The target is a nuclear transport factor 2 family protein from Actinomycetes.

Target sequence: MRSEHESLVRNLLDAIARDVPAEEVAAYWHPEAEQIEYPSVMRPRGHTRGLAEMLDGYQAGSGLLRQQRYDVRNVVDDGAQVAVQLTWTATTALDAGPLPAGSELVAHVAIFYEFRDGRILRQSSYDCYEPVPALA

Starting binder sequence: GEAERARKLAEYAEKLLKVAEKEEYPLLRSIYKQLLRKAVEIYRSPEPDVKAIARHVSAAAFFMFGQNVEDEVVEEALEVLKQ

Modelled complex:
Amino acid sequence: MRSEHESLVRNLLDAIARDVPAEEVAAYWHPEAEQIEYPSVMRPRGHTRGLAEMLDGYQAGSGLLRQQRYDVRNVVDDGAQVAVQLTWTATTALDAGPLPAGSELVAHVAIFYEFRDGRILRQSSYDCYEPVPALA
Amino acid sequence: GEAERARKLAEYAEKLLKVAEKEEYPLLRSIYKQLLRKAVEIYRSPEPDVKAIARHVSAAAFFMFGQNVEDEVVEEALEVLKQ
């Protein structure tokens, strides 16, 4: 049986993959939520964003990326947190430096979720990007 | 109107290009500069496509992590893309 928190996380990922309006994405998050992304090759300094900045990033990503997919490989739920192992893929819609439009990006991701009042209070992710040929 | 939106977006792209020059990581610097230069190029064309300008500006913001990237013009870019 899946917990309510695991279902919330899976539904969020499905919503993002379907490119739903930002307002619909916002409903999954606590107003005081934080999104933490640790450094990766594509974001070497990482970031920490509140809900408003996170939604701005989501909308910008929708203009740059097509066909986002999340392949959930494992979920661990200890009652307080949900941790997800997944593979994310997407295709660039614009030329982005050495990446021509139509380039496929692949990242293997570990994500930790914390909750408050039935909504996501914190998301922390570790993104391991596969090498991209244009970047070699 | 649309002309004013395009001008504001192009001005913001020029501002962000100065930030992009300070980026230490060559990959990111290349991505920022290409996207932002394209936005300015589209603005200077005979009939600027506001949505295309907005898409390039917001895509550059996607790759940039600075807290001051979310200012009023980025919000305008996102608003234009919703239309």

All structures and effects on binding described here are computed rather than measured.

## Step 1: Q34S

Binder Q34, in helix 2, lies against target D95 and G97 and hydrogen-bonds to the G97 backbone. The Q34S variant is predicted to bind more strongly and becomes the parent, the design on which further substitutions are made. Serine keeps the hydrogen bond and touches target A96, while binder L78 gains contact with target A60. A shorter polar side chain may fit more comfortably against this target loop.

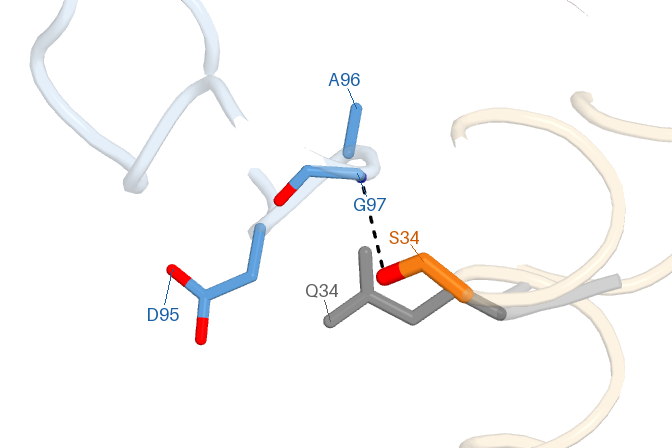
Q34S, with the old side chain in gray, the new one in orange, and target D95, A96 and G97 in blue. The close-ups each come from a single predicted structure, whose polar contacts are dashed; the text counts only contacts that most of the models share.

## Step 2: L35Q

Binder L35, also in helix 2, rests on target L94. For the L35Q variant, predicted binding strength shrinks sharply, and the parent stays. No reliable bound arrangement emerges. A polar amide is probably a poor partner for the target's leucine.

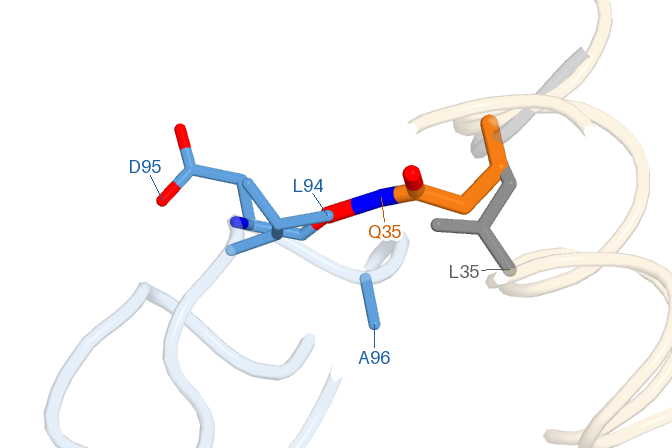
L35Q beside target L94, D95 and A96.

## Step 3: Y25R, I31V and R55E

Binder loop residue Y25 touches target P44, I31 in helix 2 touches target A96, and R55 in helix 3 touches target G63 and L94. Together, the substitutions are predicted to render the binder far less sticky toward the target, and they are dropped. The complex cannot be modelled with confidence, and the loss cannot be assigned to any one change.

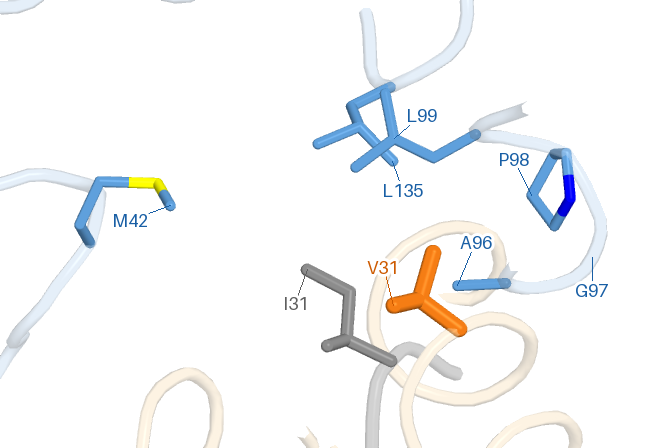
I31V among target M42, A96, P98 and L135.

## Step 4: R55K

Binder R55 lies along target G63 and L94. With lysine there, the binder is expected to bind about as before, so the parent keeps arginine. Lysine only grazes both residues, which suggests that close packing here contributes little.

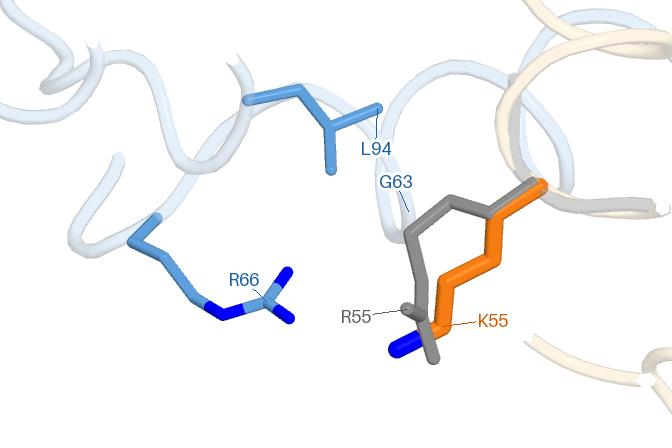
R55K near target G63, R66 and L94.

## Step 5: Y25H, L28R and R55M

Binder Y25 contacts target P44, L28 in helix 2 contacts target M42 and P44, and R55 contacts target G63 and L94. Once all three substitutions are in the sequence, computed affinity is much lower, and none is kept. The binder has no dependable placement. Arginine's charge against nonpolar M42 and P44 is a plausible cause, though it is not tested alone.

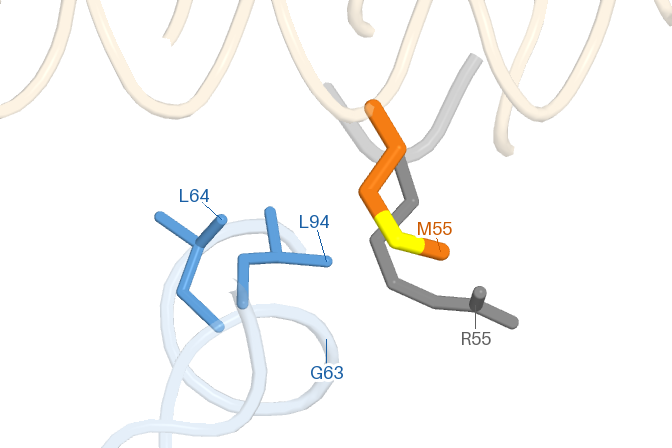
R55M near target G63, L64 and L94.

## Step 6: I31Y

Binder I31 sits against target A96. The I31Y variant is predicted to bind far less strongly and is set aside. Its position on the target is uncertain. The large tyrosine ring and its hydroxyl may not fit a space that suits a compact aliphatic side chain.

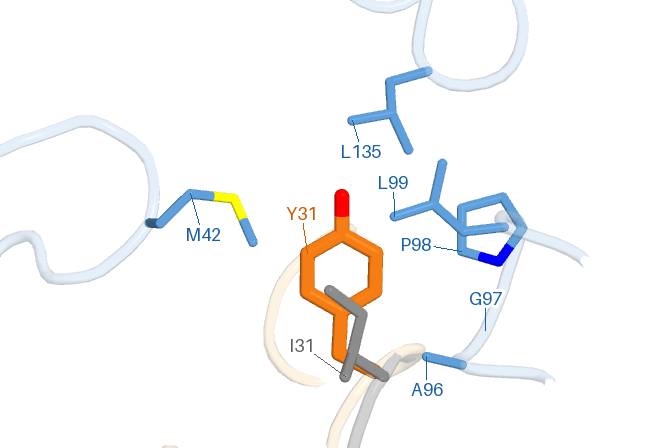
I31Y laid onto the parent's pose, with target M42, A96, P98 and L135.

## Step 7: F65L

Binder F65, in helix 3, has no consistent contact with the target. For the F65L variant, predicted binding strength grows, and it becomes the parent. Leucine only brushes target E53, but binder Y25 now reaches target R45, and binder Q67 gains backbone hydrogen bonds with target R45 and G46. Binder R55 and L78 lose contact with target G63 and A60, respectively. The benefit may be indirect, with the smaller side chain letting the binder settle differently.

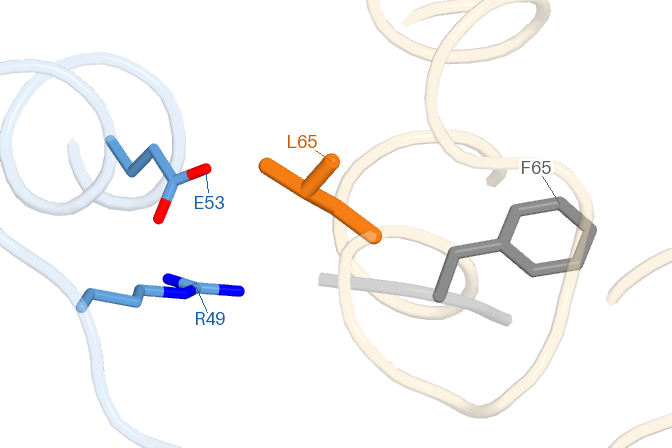
F65L near target R49 and E53.

## Step 8: Y25Q

Binder Y25 now lies against target P44 and R45. In the model, Y25Q renders the binder less sticky toward the target, so tyrosine stays. Glutamine hardly reaches P44, and binder Q67 loses its hydrogen bonds to target R45 and G46. New contacts with target A96 and Q59 apparently do not make up for the looser hold on this loop.

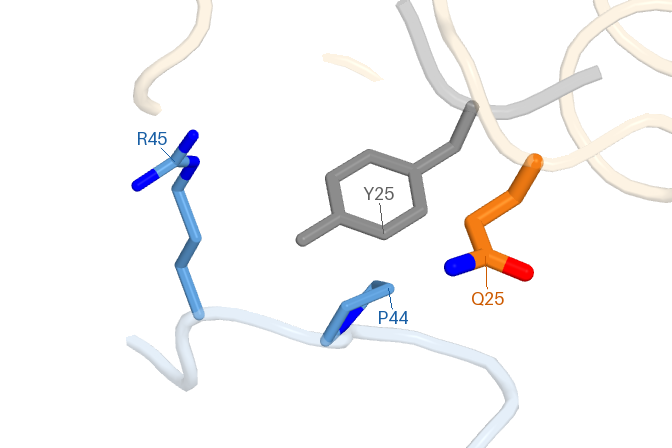
Y25Q beside target P44 and R45.

## Step 9: R55V

In the current parent, binder R55 rests on target L94. With valine in its place, the binder is predicted to bind much as before, and the parent is unchanged. Valine touches target G63 and L94. Neither a long side chain nor a positive charge seems necessary here.

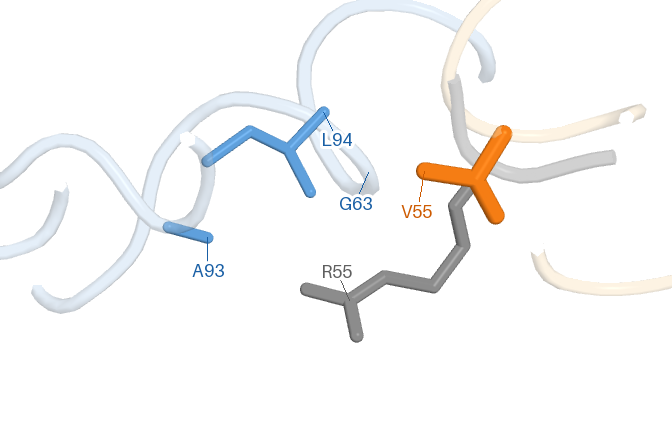
R55V near target G63, A93 and L94.

## Step 10: F62D, F63M and Q67Y

In binder helix 3, F62 touches target G57 and A60 and makes a backbone hydrogen bond to target R43. Binder F63 contacts target M42 and L64, and binder Q67 hydrogen-bonds with target R45 and G46. Once the three substitutions are in, expected affinity is far lower, and they are discarded. No trustworthy complex results. Burying aspartate's charge could be costly, but the individual effects cannot be separated.

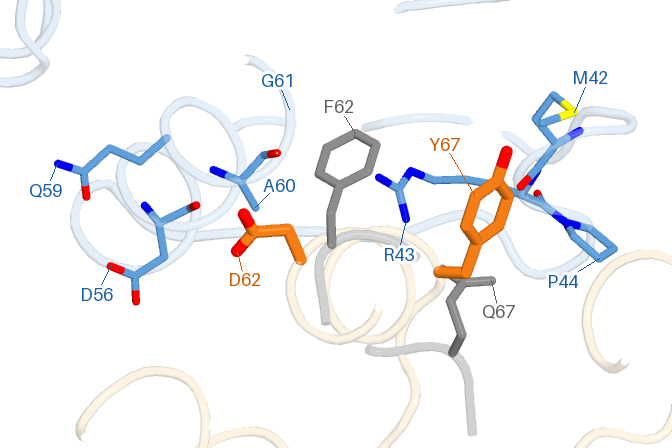
Q67Y and F62D laid onto the parent's pose, with target M42, R43, P44, D56 and A60.

## Step 11: L35V

Binder L35 leans on target L94. The L35V variant is predicted to bind much less strongly, so leucine stays. Valine touches target A96 instead of L94. Contacts with target G63 and A60 return, but those from binder Y25 and Q67 to the target's R45–G46 stretch disappear. Hydrophobicity alone seems insufficient, and the position probably needs leucine's reach.

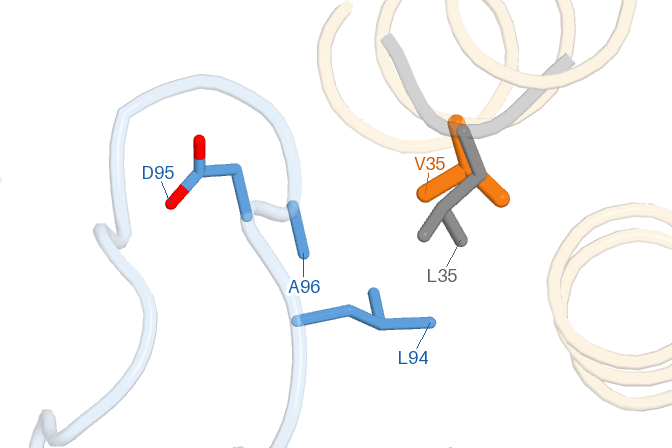
L35V beside target L94, D95 and A96.

## Step 12: S30M

Binder S30, in helix 2, only skims target G97 and P98. For the S30M variant, predicted binding strength persists at about the same level, and serine is retained. Methionine lies against P98, while binder Q67 loses its backbone hydrogen bond to target R45. The gain and loss may cancel.

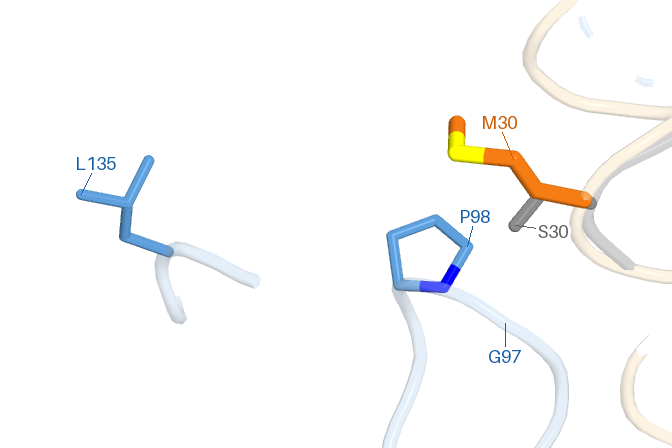
S30M near target G97, P98 and L135.

## Step 13: A59E

Binder A59, in helix 3, sets its methyl group against target L64. A59E is predicted to make the binder far less sticky and is not kept. The variant cannot be placed reliably on the target. Glutamate probably brings too much bulk and charge to a close, nonpolar contact.

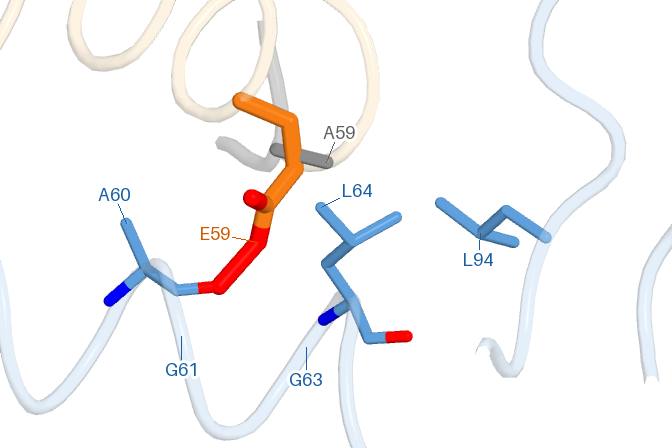
A59E among target A60, G63, L64 and L94.

## Step 14: S30V

Binder S30 sits just within reach of target G97 and P98. With valine there, the binder is expected to bind more loosely, and the parent stands. Valine contacts G97 and some packing is added elsewhere, but binder Q67 loses its hydrogen bonds to target R45 and G46. Unlike serine or methionine, valine branches next to the backbone, which may nudge the binder out of position.

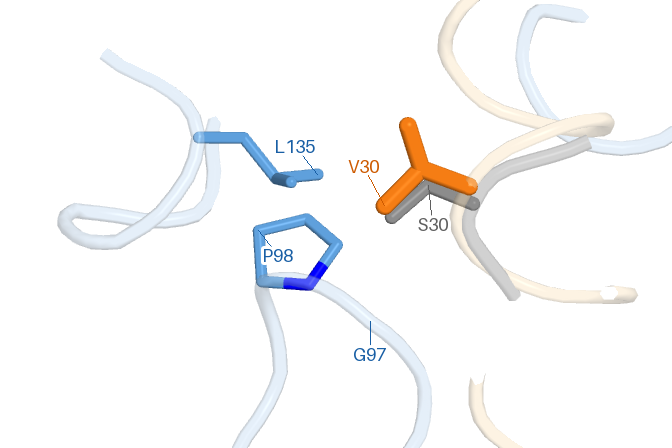
S30V near target G97, P98 and L135.

## Step 15: F62G

Binder F62 covers target helix residues G57 and A60 and makes a backbone hydrogen bond to target R43. Once F62G is in the sequence, predicted affinity is higher, and this variant becomes the parent. Glycine scarcely touches A60, but binder G66 takes over the bond to R43, binder L35 reaches target L64, and binder L65 meets target D56. Binder Q67 loses its bond to target G46. Removing the ring may let neighbouring residues approach the target more closely.

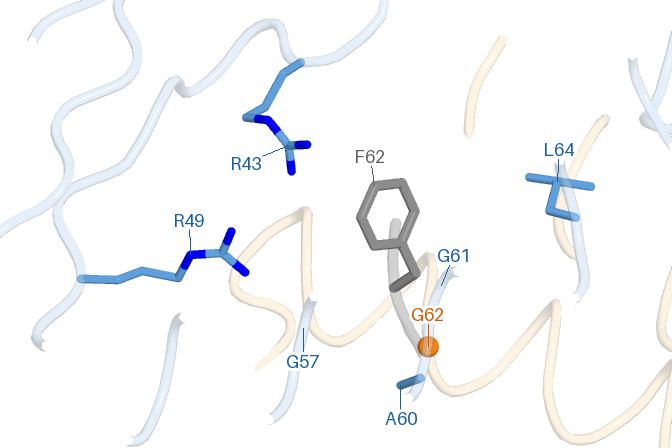
F62G among target R43, G57, A60 and L64.

## Step 16: Y25V, S30N and L35A

Binder Y25 contacts target P44 and R45, S30 grazes target G97 and P98, and L35 spans target L64 and L94. The triple variant is predicted to bind far less strongly and is dropped. Its bound arrangement is unresolved. Shortening L35 is a likely contributor given L35V, although the other substitutions may matter too.

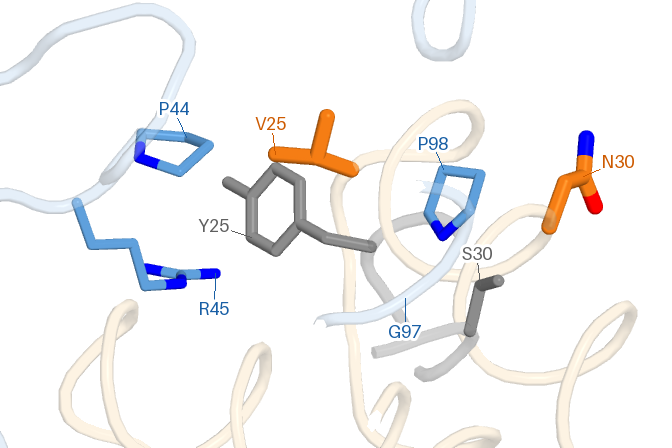
Y25V and S30N with target P44, R45, G97 and P98.

## Step 17: I31Q

Binder I31 makes a nonpolar contact with target A96. For the I31Q variant, computed binding strength shrinks greatly, so isoleucine stays. Glutamine still touches A96, but binder L35 leaves target L64, binder N68 loses a hydrogen bond to target G46, and binder E75 comes near the like-charged target D56. Together with I31Y, this suggests that the site needs both a nonpolar surface and a compact shape.

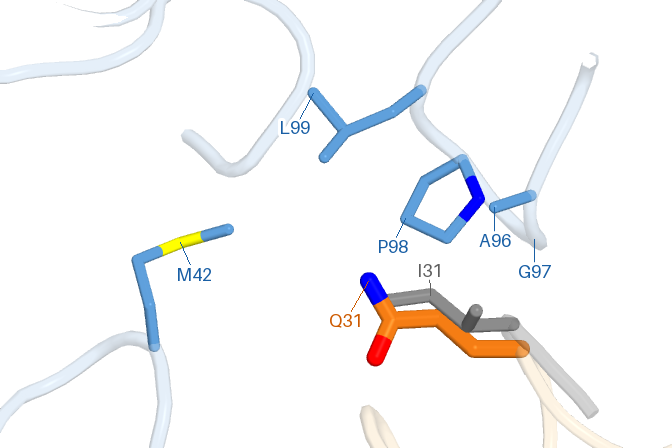
I31Q among target M42, A96, G97, P98 and L99.

## Step 18: L28I, N68G and E75R

Binder L28 touches target P44. Binder loop residue N68 lies against target H47 and hydrogen-bonds to the target G46 backbone, while E75 in binder helix 4 has no lasting contact. The substitutions are predicted to render the binder stickier, and all three enter the parent. Isoleucine contacts target M42 as well as P44, glycine hardly meets H47, and arginine finds no steady partner. Binder G66 and Q67 lose backbone hydrogen bonds to target H47 and R45, respectively. Better nonpolar packing, a more flexible loop or less repulsion from target D56 could each help, but none is isolated.

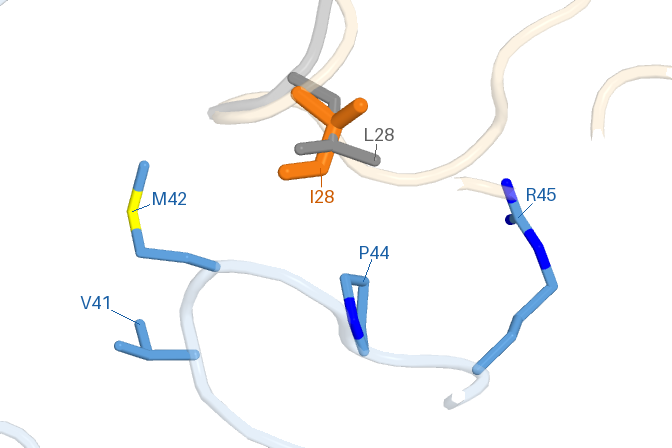
L28I beside target V41, M42, P44 and R45.

## Step 19: Y25N

Binder Y25 still rests on target P44 and R45. With asparagine there, the binder is predicted to bind about as before, and tyrosine is retained. Asparagine keeps the P44 contact, and binder Q67 regains its backbone hydrogen bond to target R45. Glutamine largely lost both in an earlier parent, so holding this loop may matter more than having an aromatic ring.

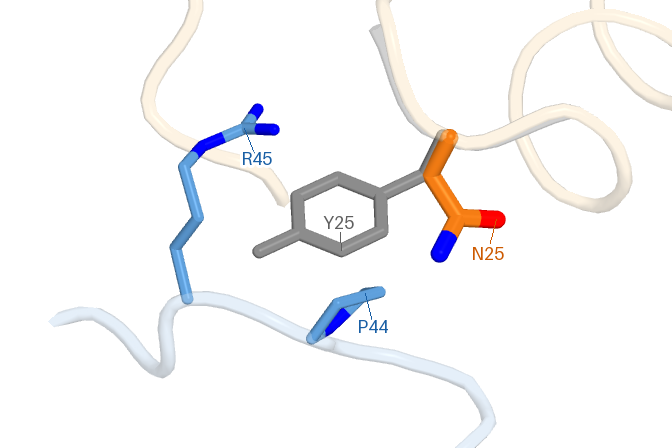
Y25N beside target P44 and R45.

## The resulting design

The best design is the step 18 variant, carrying L28I, Q34S, F62G, F65L, N68G and E75R. It is predicted to bind far more strongly than the starting binder, with a confidently modelled interface.

Final sequence: GEAERARKLAEYAEKLLKVAEKEEYPLIRSIYKSLLRKAVEIYRSPEPDVKAIARHVSAAAGFMLGQGVEDEVVREALEVLKQ

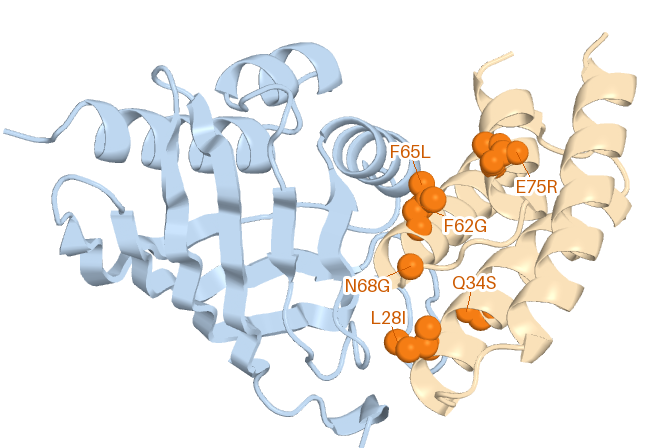
The whole final complex, with the target in pale blue, the binder in pale orange and the side chains that differ from the start as orange spheres.

## What this target wants from a binder

The predictions favor a closely fitted nonpolar core: binder I31 on target A96, binder L35 on target L64 and L94, and a small binder A59 against target L64. Beside it, they favor serine over glutamine at binder position 34, where it hydrogen-bonds to the target backbone at D95 and G97. In helix 3, glycine at 62 and leucine at 65 do better than phenylalanine, probably by leaving room for nearby packing and backbone hydrogen bonds.

The target's M42–R45 loop is held by packing from binder Y25 and I28, hydrogen bonds from binder G66 and Q67, and a salt bridge from binder E23 to target R45. Binder I28, G68 and R75 are supported only as a set. There is latitude at binder position 55 (arginine, lysine or valine), 30 (serine or methionine) and 25 (tyrosine or asparagine).

The predictions argue most strongly against a polar or oversized side chain at binder position 31, a shorter or polar one at 35, and glutamate at 59. Valine at 30 and glutamine at 25 carry smaller predicted costs and are also best avoided.